A helical minibinder against ribosomal RNA small subunit methyltransferase D

The surface covered by the binder was a patch of strands and adjoining loops that included the target's C-terminus. It offered a mixture of aliphatic side chains, polar and charged groups, and exposed backbone. The target was ribosomal RNA small subunit methyltransferase D from Pseudomonadota, and the binder was a helical miniprotein of 84 residues. However reasonable they may seem, all structures and effects on binding described here were computed, not measured.

Target sequence: MNKNKSGSRNQLRIIAGKWRGRKLAFPDVDGLRPTTDRVRETLFNWLQPVVSGAHCLDLFAGSGALGWEALSRGAAHVTMVDRHPCVIEQLKKHIVLLGDKGARCIQADGLKFLNGSGKSYDIVFLDPPFQAGLLKGCIDMLYRKNYLETGARVYIEHDKSEALPEIPPNWQLSRSKQAGHVGYHLFIVL

Starting binder sequence: EDDAERFRRVLARAERIAAAAGGNLTDRQQRKARRFLAVMRLLLHLLGRVSEASSDEATRRRRERSLRRMFIRSFAKLEELVRQ

Structure prediction before any mutation:
């Protein structure tokens, strides 16, 4: 039983791109649930037309699964935000391990980060902790403030038991899928 | 006259404007231009789908006006980008 605990539960694997096959450790933090390989592969197939050269925001970075995959596939920059200091420490270790210059790690609450001033992004990942009630506030802030380029993609992941909040009128649904109890959706900002 | 055909002509003009500016744009500006064009293409597609929908006339007209406004805005953003 110790063998199953030591390695495979707390690692993510980069699926494609310049770091294909690399394994990255992530901290054992309550509520940390990395996106599955299947969901991540599907998402990045959807993002293939736009990921190269993109400036990305991973507002609830966690293990970094989405942000590192984006950089591996050619994103120019990823801002990774997480409130947990141990998460941020691990992400900074990943920067050193990978030799990357495109990632920026910010310890912050996701809503407070959006309440500040910032730059606009081409891709935004919204994968907040389930049951936390954060999704509506994040969507409202992204819509009202200058965080989204025209043609930007917004990825939303949620538990199926939670209704998706009202989507802004200029966010066009592009892709939608379910995997187990998770619903995940990609929007294009018009 | 066909509204979609008018916007197809505007899109073709937008594509020529972006191509003519090409080498004078930074990599970031080139990505923005491609995204404006992609949004314009998507809006044209959506505009065609609204005319095929079996929604009521008032709802259809509101959606059409919204899509046209977004299309014109994207064209204006492309023109502004190229002018800089």
């Amino acid at each position: 039983m110790n063998k199953n605990k030591s390695g495979s539960r707390n690692q993510l694997r980069i699926i494609a791109g310049k770091w294909r096959g690399r394994k990255l450790a992530f901290p054992d933090v309550d509520g940390l649930r990395p996106t599955t390989d299947r969901v991540r592969e599907t998402l990045f197939n959807w993002l293939q037309p736009v990921v190269s050269g993109a400036h990305c925001l991973d507002l609830f970075a966690g293990s970094g699964a989405l942000g590192w995959e984006a950089l591996s596939r050619g994103a120019a920059h990823v801002t990774m935000v997480d409130r947990h200091p141990c998460v941020i420490e691990q992400l900074k270790k990943h920067i050193v391990l990978l030799g990357d210059k495109g990632a920026r790690c910010i310890q912050a609450d996701g809503l407070k980060f959006l309440n500040g001033s910032g730059k606009s992004y081409d891709i935004v990942f919204l994968d907040p902790p389930f049951q936390a009630g954060l999704l509506k506030g994040c969507i409202d802030m992204l819509y009202r403030k200058n965080y989204l380029e025209t043609g930007a993609r917004v990825y939303i992941e949620h538990d199926k038991s939670e209704a998706l909040p009202e989507i802004p009128p200029n966010w066009q649904l592009s892709r939608s899928k379910q995997a187990g109890h998770v619903g995940y959706h990609l929007f294009i900002v018009l | 006259e066909d509204d979609a055909e008018r916007f197809r002509r505007v899109l073709a003009r937008a594509e020529r404007i972006a191509a003519a500016a090409g080498g004078n744009l930074t990599d970031r500006q080139q990505r923005k231009a491609r995204r404006f064009l992609a949004v314009m293409r998507l809006l044209l597609h959506l505009l065609g789908r609204v005319s095929e929908a079996s929604s009521d006339e008032a709802t259809r007209r509101r959606r059409e006006r919204s899509l046209r406004r977004m299309f014109i805005r994207s064209f204006a953003k492309l023109e502004e980008l190229v002018r800089q």

The starting design met the target with its second and third helices. On helix 2, R28 and R35 formed salt bridges with target D122, while R31 and R35 hydrogen-bonded to the backbone of target G53 and V50, respectively. Farther along, F36, V39, L42, L43 and L46 made a hydrophobic strip across target T150, L190 and Q172. Helix 3 contributed M70, R73 and K77. Each variant carried one replacement, chosen by a script, and was compared with the incumbent, meaning the best design up to that point.

L43->K, on helix 2, came out behind the starting design in the prediction. The leucine had rested against target L190, and with lysine there the binder could not be placed reliably on the target. A likely reason is that a charged group is costly to strip of water and gains little from a neighboring leucine.

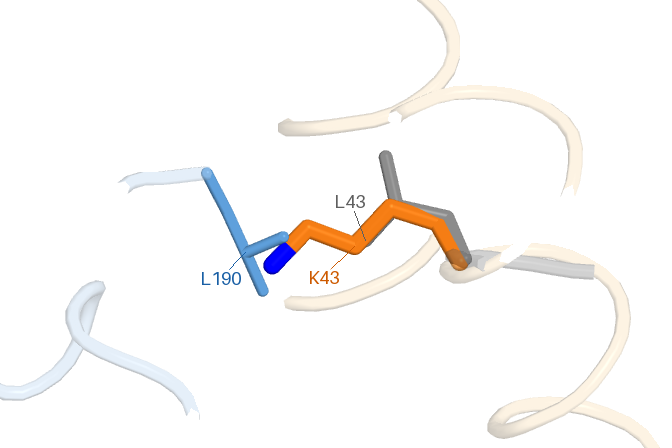
L43->K overlaid on the earlier design's pose, with the old side chain in gray, the new one in orange and target L190 in blue. In every panel, a dashed line is a polar contact in that particular model; some don't hold up in repeat predictions, and the text doesn't count them.

R28->Y, on helix 2, was about level with the incumbent by the score. Arginine had lain against target H55 and paired with target D122, whereas tyrosine hydrogen-bonded to target E149. Binder R35 also lost its hydrogen bond to the backbone of target V50. The gain and the losses may have roughly balanced, and R28 was retained.

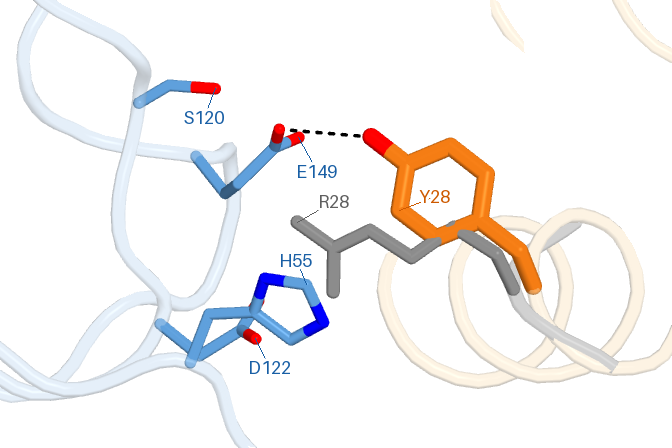
R28->Y with target H55, S120, D122 and E149.

The calculation disfavored R73->Y, on helix 3. Arginine had donated a hydrogen bond to the backbone of L190, the target's last residue, and the variant's binding geometry was uncertain. A flexible, positive side chain plausibly suited the end of the target chain better than a stiff, neutral ring.

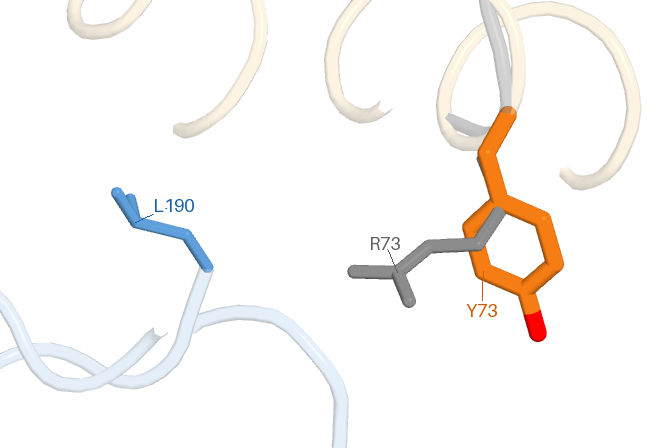
R73->Y overlaid on the earlier design's pose, with target L190.

K32->H, on helix 2, was expected to hurt binding. Lysine had only grazed target E149, yet the histidine variant had no dependable placement. So light a contact explains little, although histidine is mostly uncharged at neutral pH and may have given up a longer-range attraction to the nearby acidic residues.

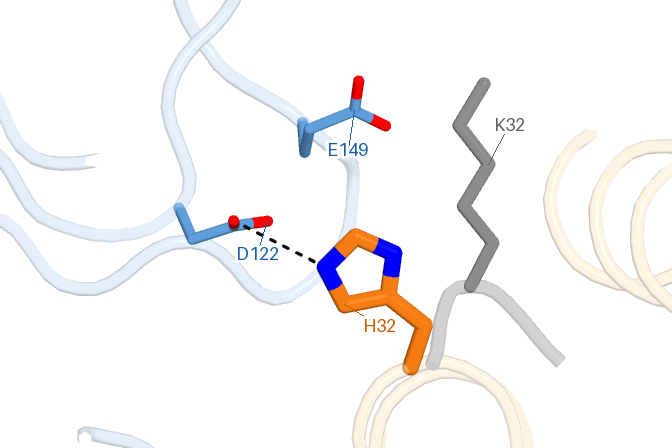
K32->H with target D122 and E149.

With L46->T, on helix 2, the design was inferior by the score. Leucine had leaned on target Q172 at the end of the hydrophobic strip, and the contacts of threonine could not be trusted. Threonine is shorter and less comfortable in a helix, so either lost reach or a weakened helix could have been responsible.

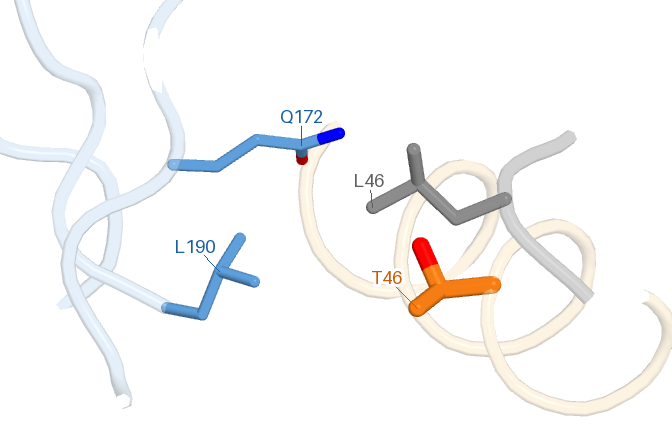
L46->T with target Q172 and L190.

L42->K, one turn back along that helix, fell behind in the prediction. Leucine had been among the side chains gathered around target L190, and the lysine variant found no convincing fit. This suggested that a charge was a poor substitute for nonpolar contact here.

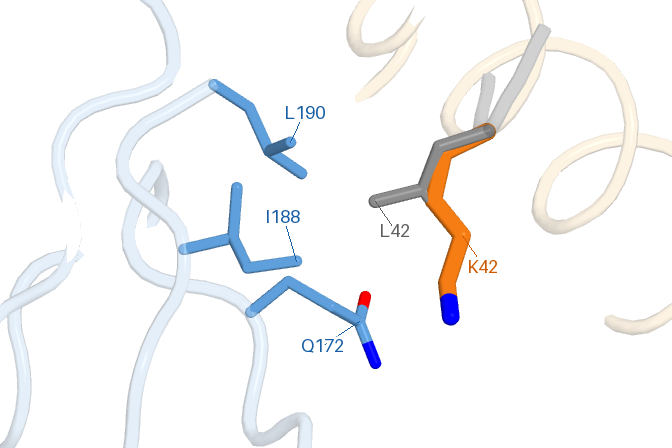
L42->K with target Q172, I188 and L190.

R65->E, on helix 3, was neither favored nor disfavored by the calculation. Neither side chain made a lasting contact with the target, which probably explains why even a charge reversal mattered so little. The starting design remained the incumbent.

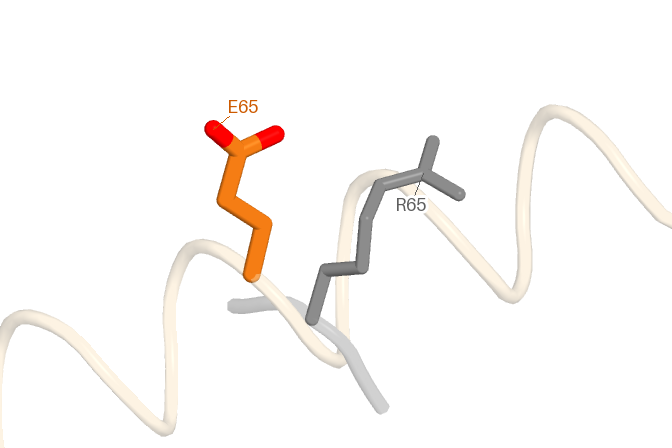
R65->E, with no target residue near enough to be drawn.

The score rated K77->L, also on helix 3, inferior. Lysine had formed a hydrogen bond with target T150, which a leucine side chain cannot do, and the variant's position on the target was unresolved. Although that threonine had hydrophobic partners on helix 2, it appeared to benefit from a polar one on this side.

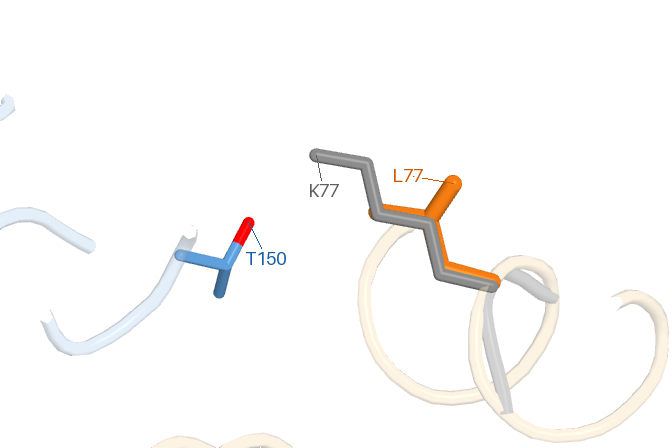
K77->L overlaid on the earlier design's pose, with target T150.

V39->I, on helix 2, was disfavored by the calculation. Valine had fitted against both T150 and L190 of the target, in the middle of the interface. Isoleucine adds only one carbon, yet it left the arrangement of the complex in doubt. The space may already have been full, in which case even a conservative replacement would crowd it.

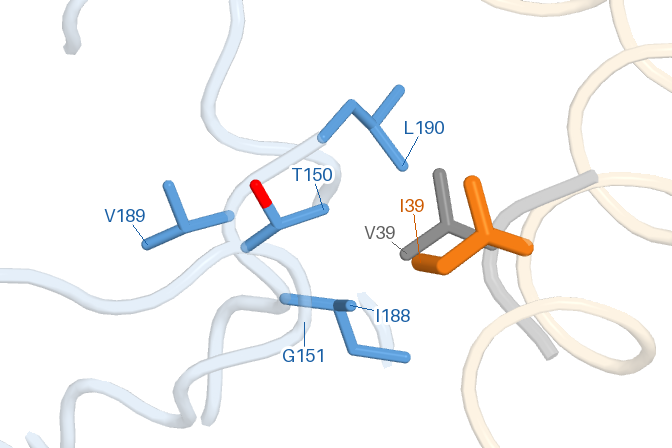
V39->I with target T150, G151, I188, V189 and L190.

The prediction put R35->F, on helix 2, behind the incumbent. Arginine had lain against target D122, formed a salt bridge with it and hydrogen-bonded to the backbone of target V50. No reliable binding mode emerged with phenylalanine. The ring could supply neither polar interaction, and its shape may also have suited the site poorly.

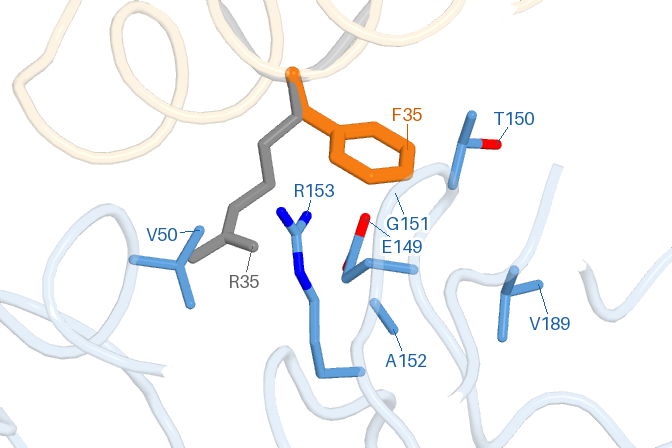
R35->F overlaid on the earlier design's pose, with target V50, E149, T150, G151, A152, R153 and V189.

Binding was expected to be hurt by S74->N, on helix 3. Serine had made only glancing contact with target T150, and the asparagine variant could not be positioned with confidence. The larger amide may have lacked room, but the contacts did not establish a cause.

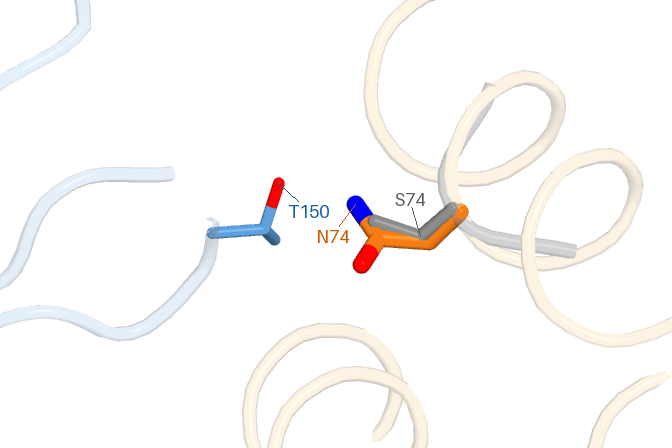
S74->N overlaid on the earlier design's pose, with target T150.

K32->Q, on helix 2, proved inferior by the score. Lysine's faint contact with target E149 gave way to an uncertain complex. Histidine and glutamine differ in shape but both lack lysine's full positive charge, so the two results together were consistent with an electrostatic role for this position.

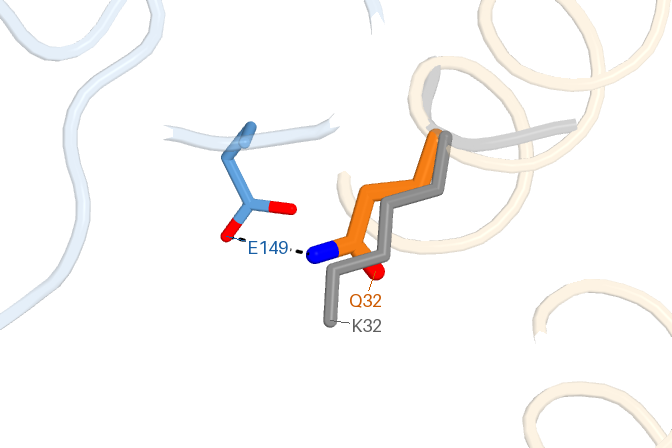
K32->Q with target E149.

F36->L, on helix 2, came out ahead in the prediction. Phenylalanine had rested on target T150 and leucine did the same, so the contacts alone did not explain the gain. A smaller, more adaptable side chain may have settled more easily against the threonine while keeping the contact nonpolar. This variant became the incumbent, and L36 was carried forward.

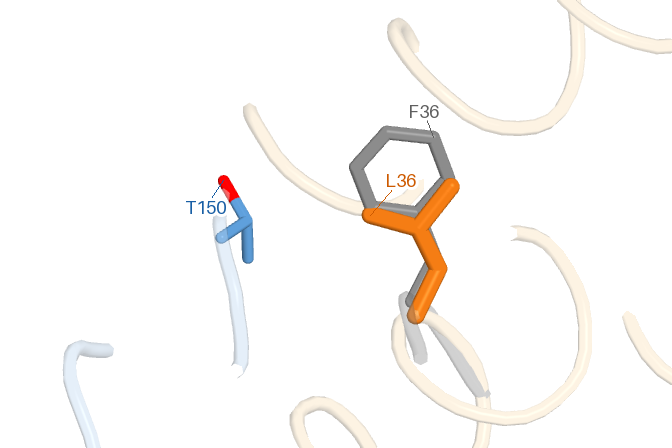
F36->L with target T150.

Against the new incumbent, the calculation disfavored L42->Q, on helix 2. In this background the leucine had touched both Q172 and L190 of the target, while glutamine yielded no trustworthy placement. Since a neutral polar residue had now lost ground here as well as a charged one, the common cause was probably the loss of leucine's hydrophobic surface.

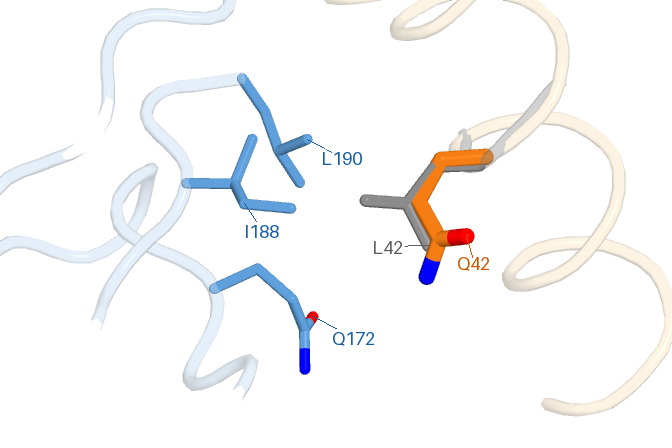
L42->Q with target Q172, I188 and L190.

R31->E, on helix 2, was expected to make little difference. In the incumbent, arginine lay against target G53 without the backbone hydrogen bond seen in the starting design, and glutamate merely brushed target S52. The tolerance of opposite charges suggested that neither side chain contributed much. The replacement was not kept.

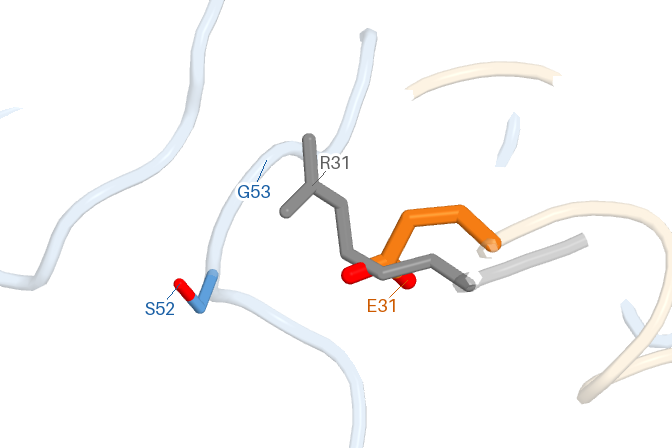
R31->E with target S52 and G53.

R35->L, on helix 2, was far inferior by the score. Arginine had still been holding target D122 and the backbone of target V50, and the leucine variant lacked a credible docked arrangement. An aromatic and an aliphatic replacement had both fared badly, which pointed to a need for a long side chain with a polar tip in these designs.

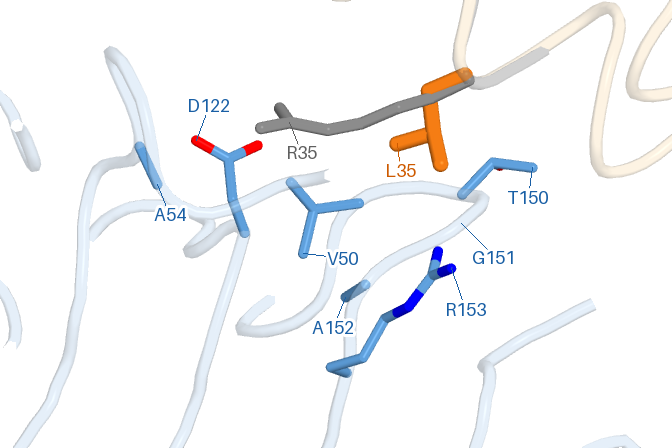
R35->L overlaid on the earlier design's pose, with target V50, A54, D122, T150, G151, A152 and R153.

M70->K, on helix 3, was expected to hurt greatly. Methionine had stretched across target N170 and L190, and with lysine the binder's location became unclear. The two side chains are similar in length and flexibility, so the likeliest cause was the charge brought into the nonpolar cluster around target L190.

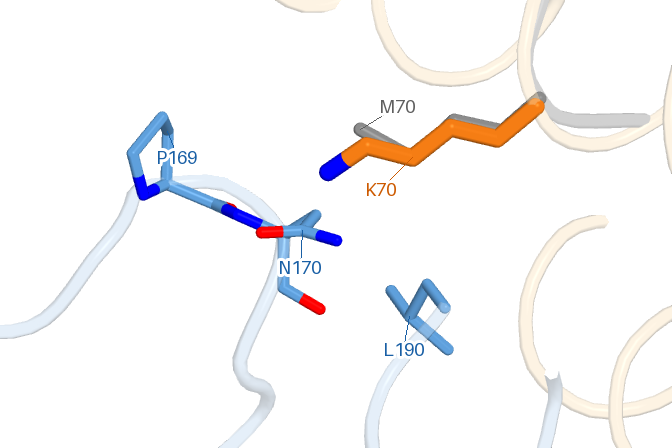
M70->K overlaid on the earlier design's pose, with target P169, N170 and L190.

R31->Y, on helix 2, was strongly favored by the calculation. Where arginine had touched only target G53, tyrosine lay against target V50, S52, G53, A54 and D122 and hydrogen-bonded to the backbone of V50. A flat ring can approach a loop of small residues closely while its hydroxyl reaches exposed backbone, which probably accounted for the gain.

The neighboring contacts shifted too. Binder R28 gained a salt bridge with target E149. Binder R35 lost its packing and salt bridge with target D122, settled against target V50 and came close to the like charge of target R153. Any cost of that shift was evidently outweighed, and the variant became the incumbent.

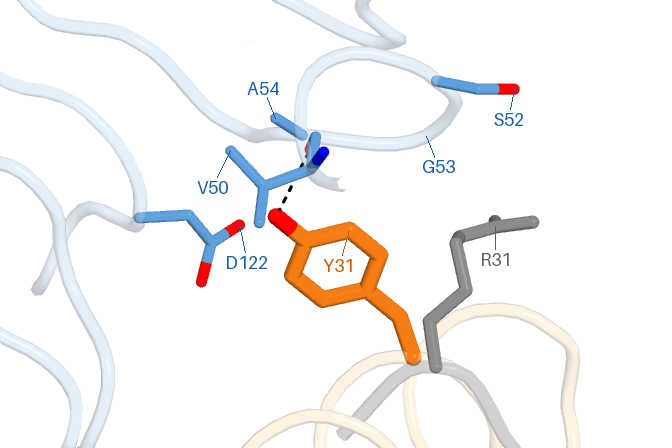
R31->Y with target V50, S52, G53, A54 and D122.

The best design overall carried F36->L and R31->Y. It came out far ahead of the starting design in the prediction, and its interface was modelled with confidence.

Final binder sequence: EDDAERFRRVLARAERIAAAAGGNLTDRQQYKARRLLAVMRLLLHLLGRVSEASSDEATRRRRERSLRRMFIRSFAKLEELVRQ

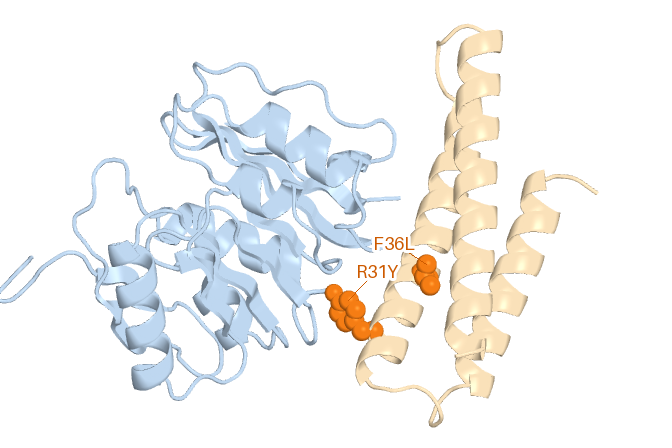
The whole final complex, with the target in pale blue, the binder in pale orange and the side chains that differ from the start as orange spheres.

Taken together, the predictions favored a closely fitted hydrophobic strip over target T150, L190, I188 and Q172. On the binder this meant leucine rather than phenylalanine at 36, valine at 39, leucines at 42, 43 and 46, and methionine at 70. Every polar or charged replacement tried in that group was disfavored, lysine at 70 most of all. Modest extra bulk was also something to avoid, judging by isoleucine at 39 and asparagine in place of the nearby binder S74.

Against the target loop from V50 to A54, the predictions favored tyrosine at binder position 31, which offered both a broad face and a hydrogen bond, over either charged residue examined. Beside it they favored keeping binder K32, which paired with target E149 in the final complex. Binder R28 reached both E149 and D122 of the target, although tyrosine had done about as well there in the starting design. Hydrophobic replacements of binder R35 were disfavored, even though its salt bridge was absent from the best design. On helix 3, the predictions favored K77 as a hydrogen-bond donor to target T150, and arginine over tyrosine at 73, though that arginine's bond to the target's terminus was not among the final contacts. Binder position 65, away from the interface, accepted either charge.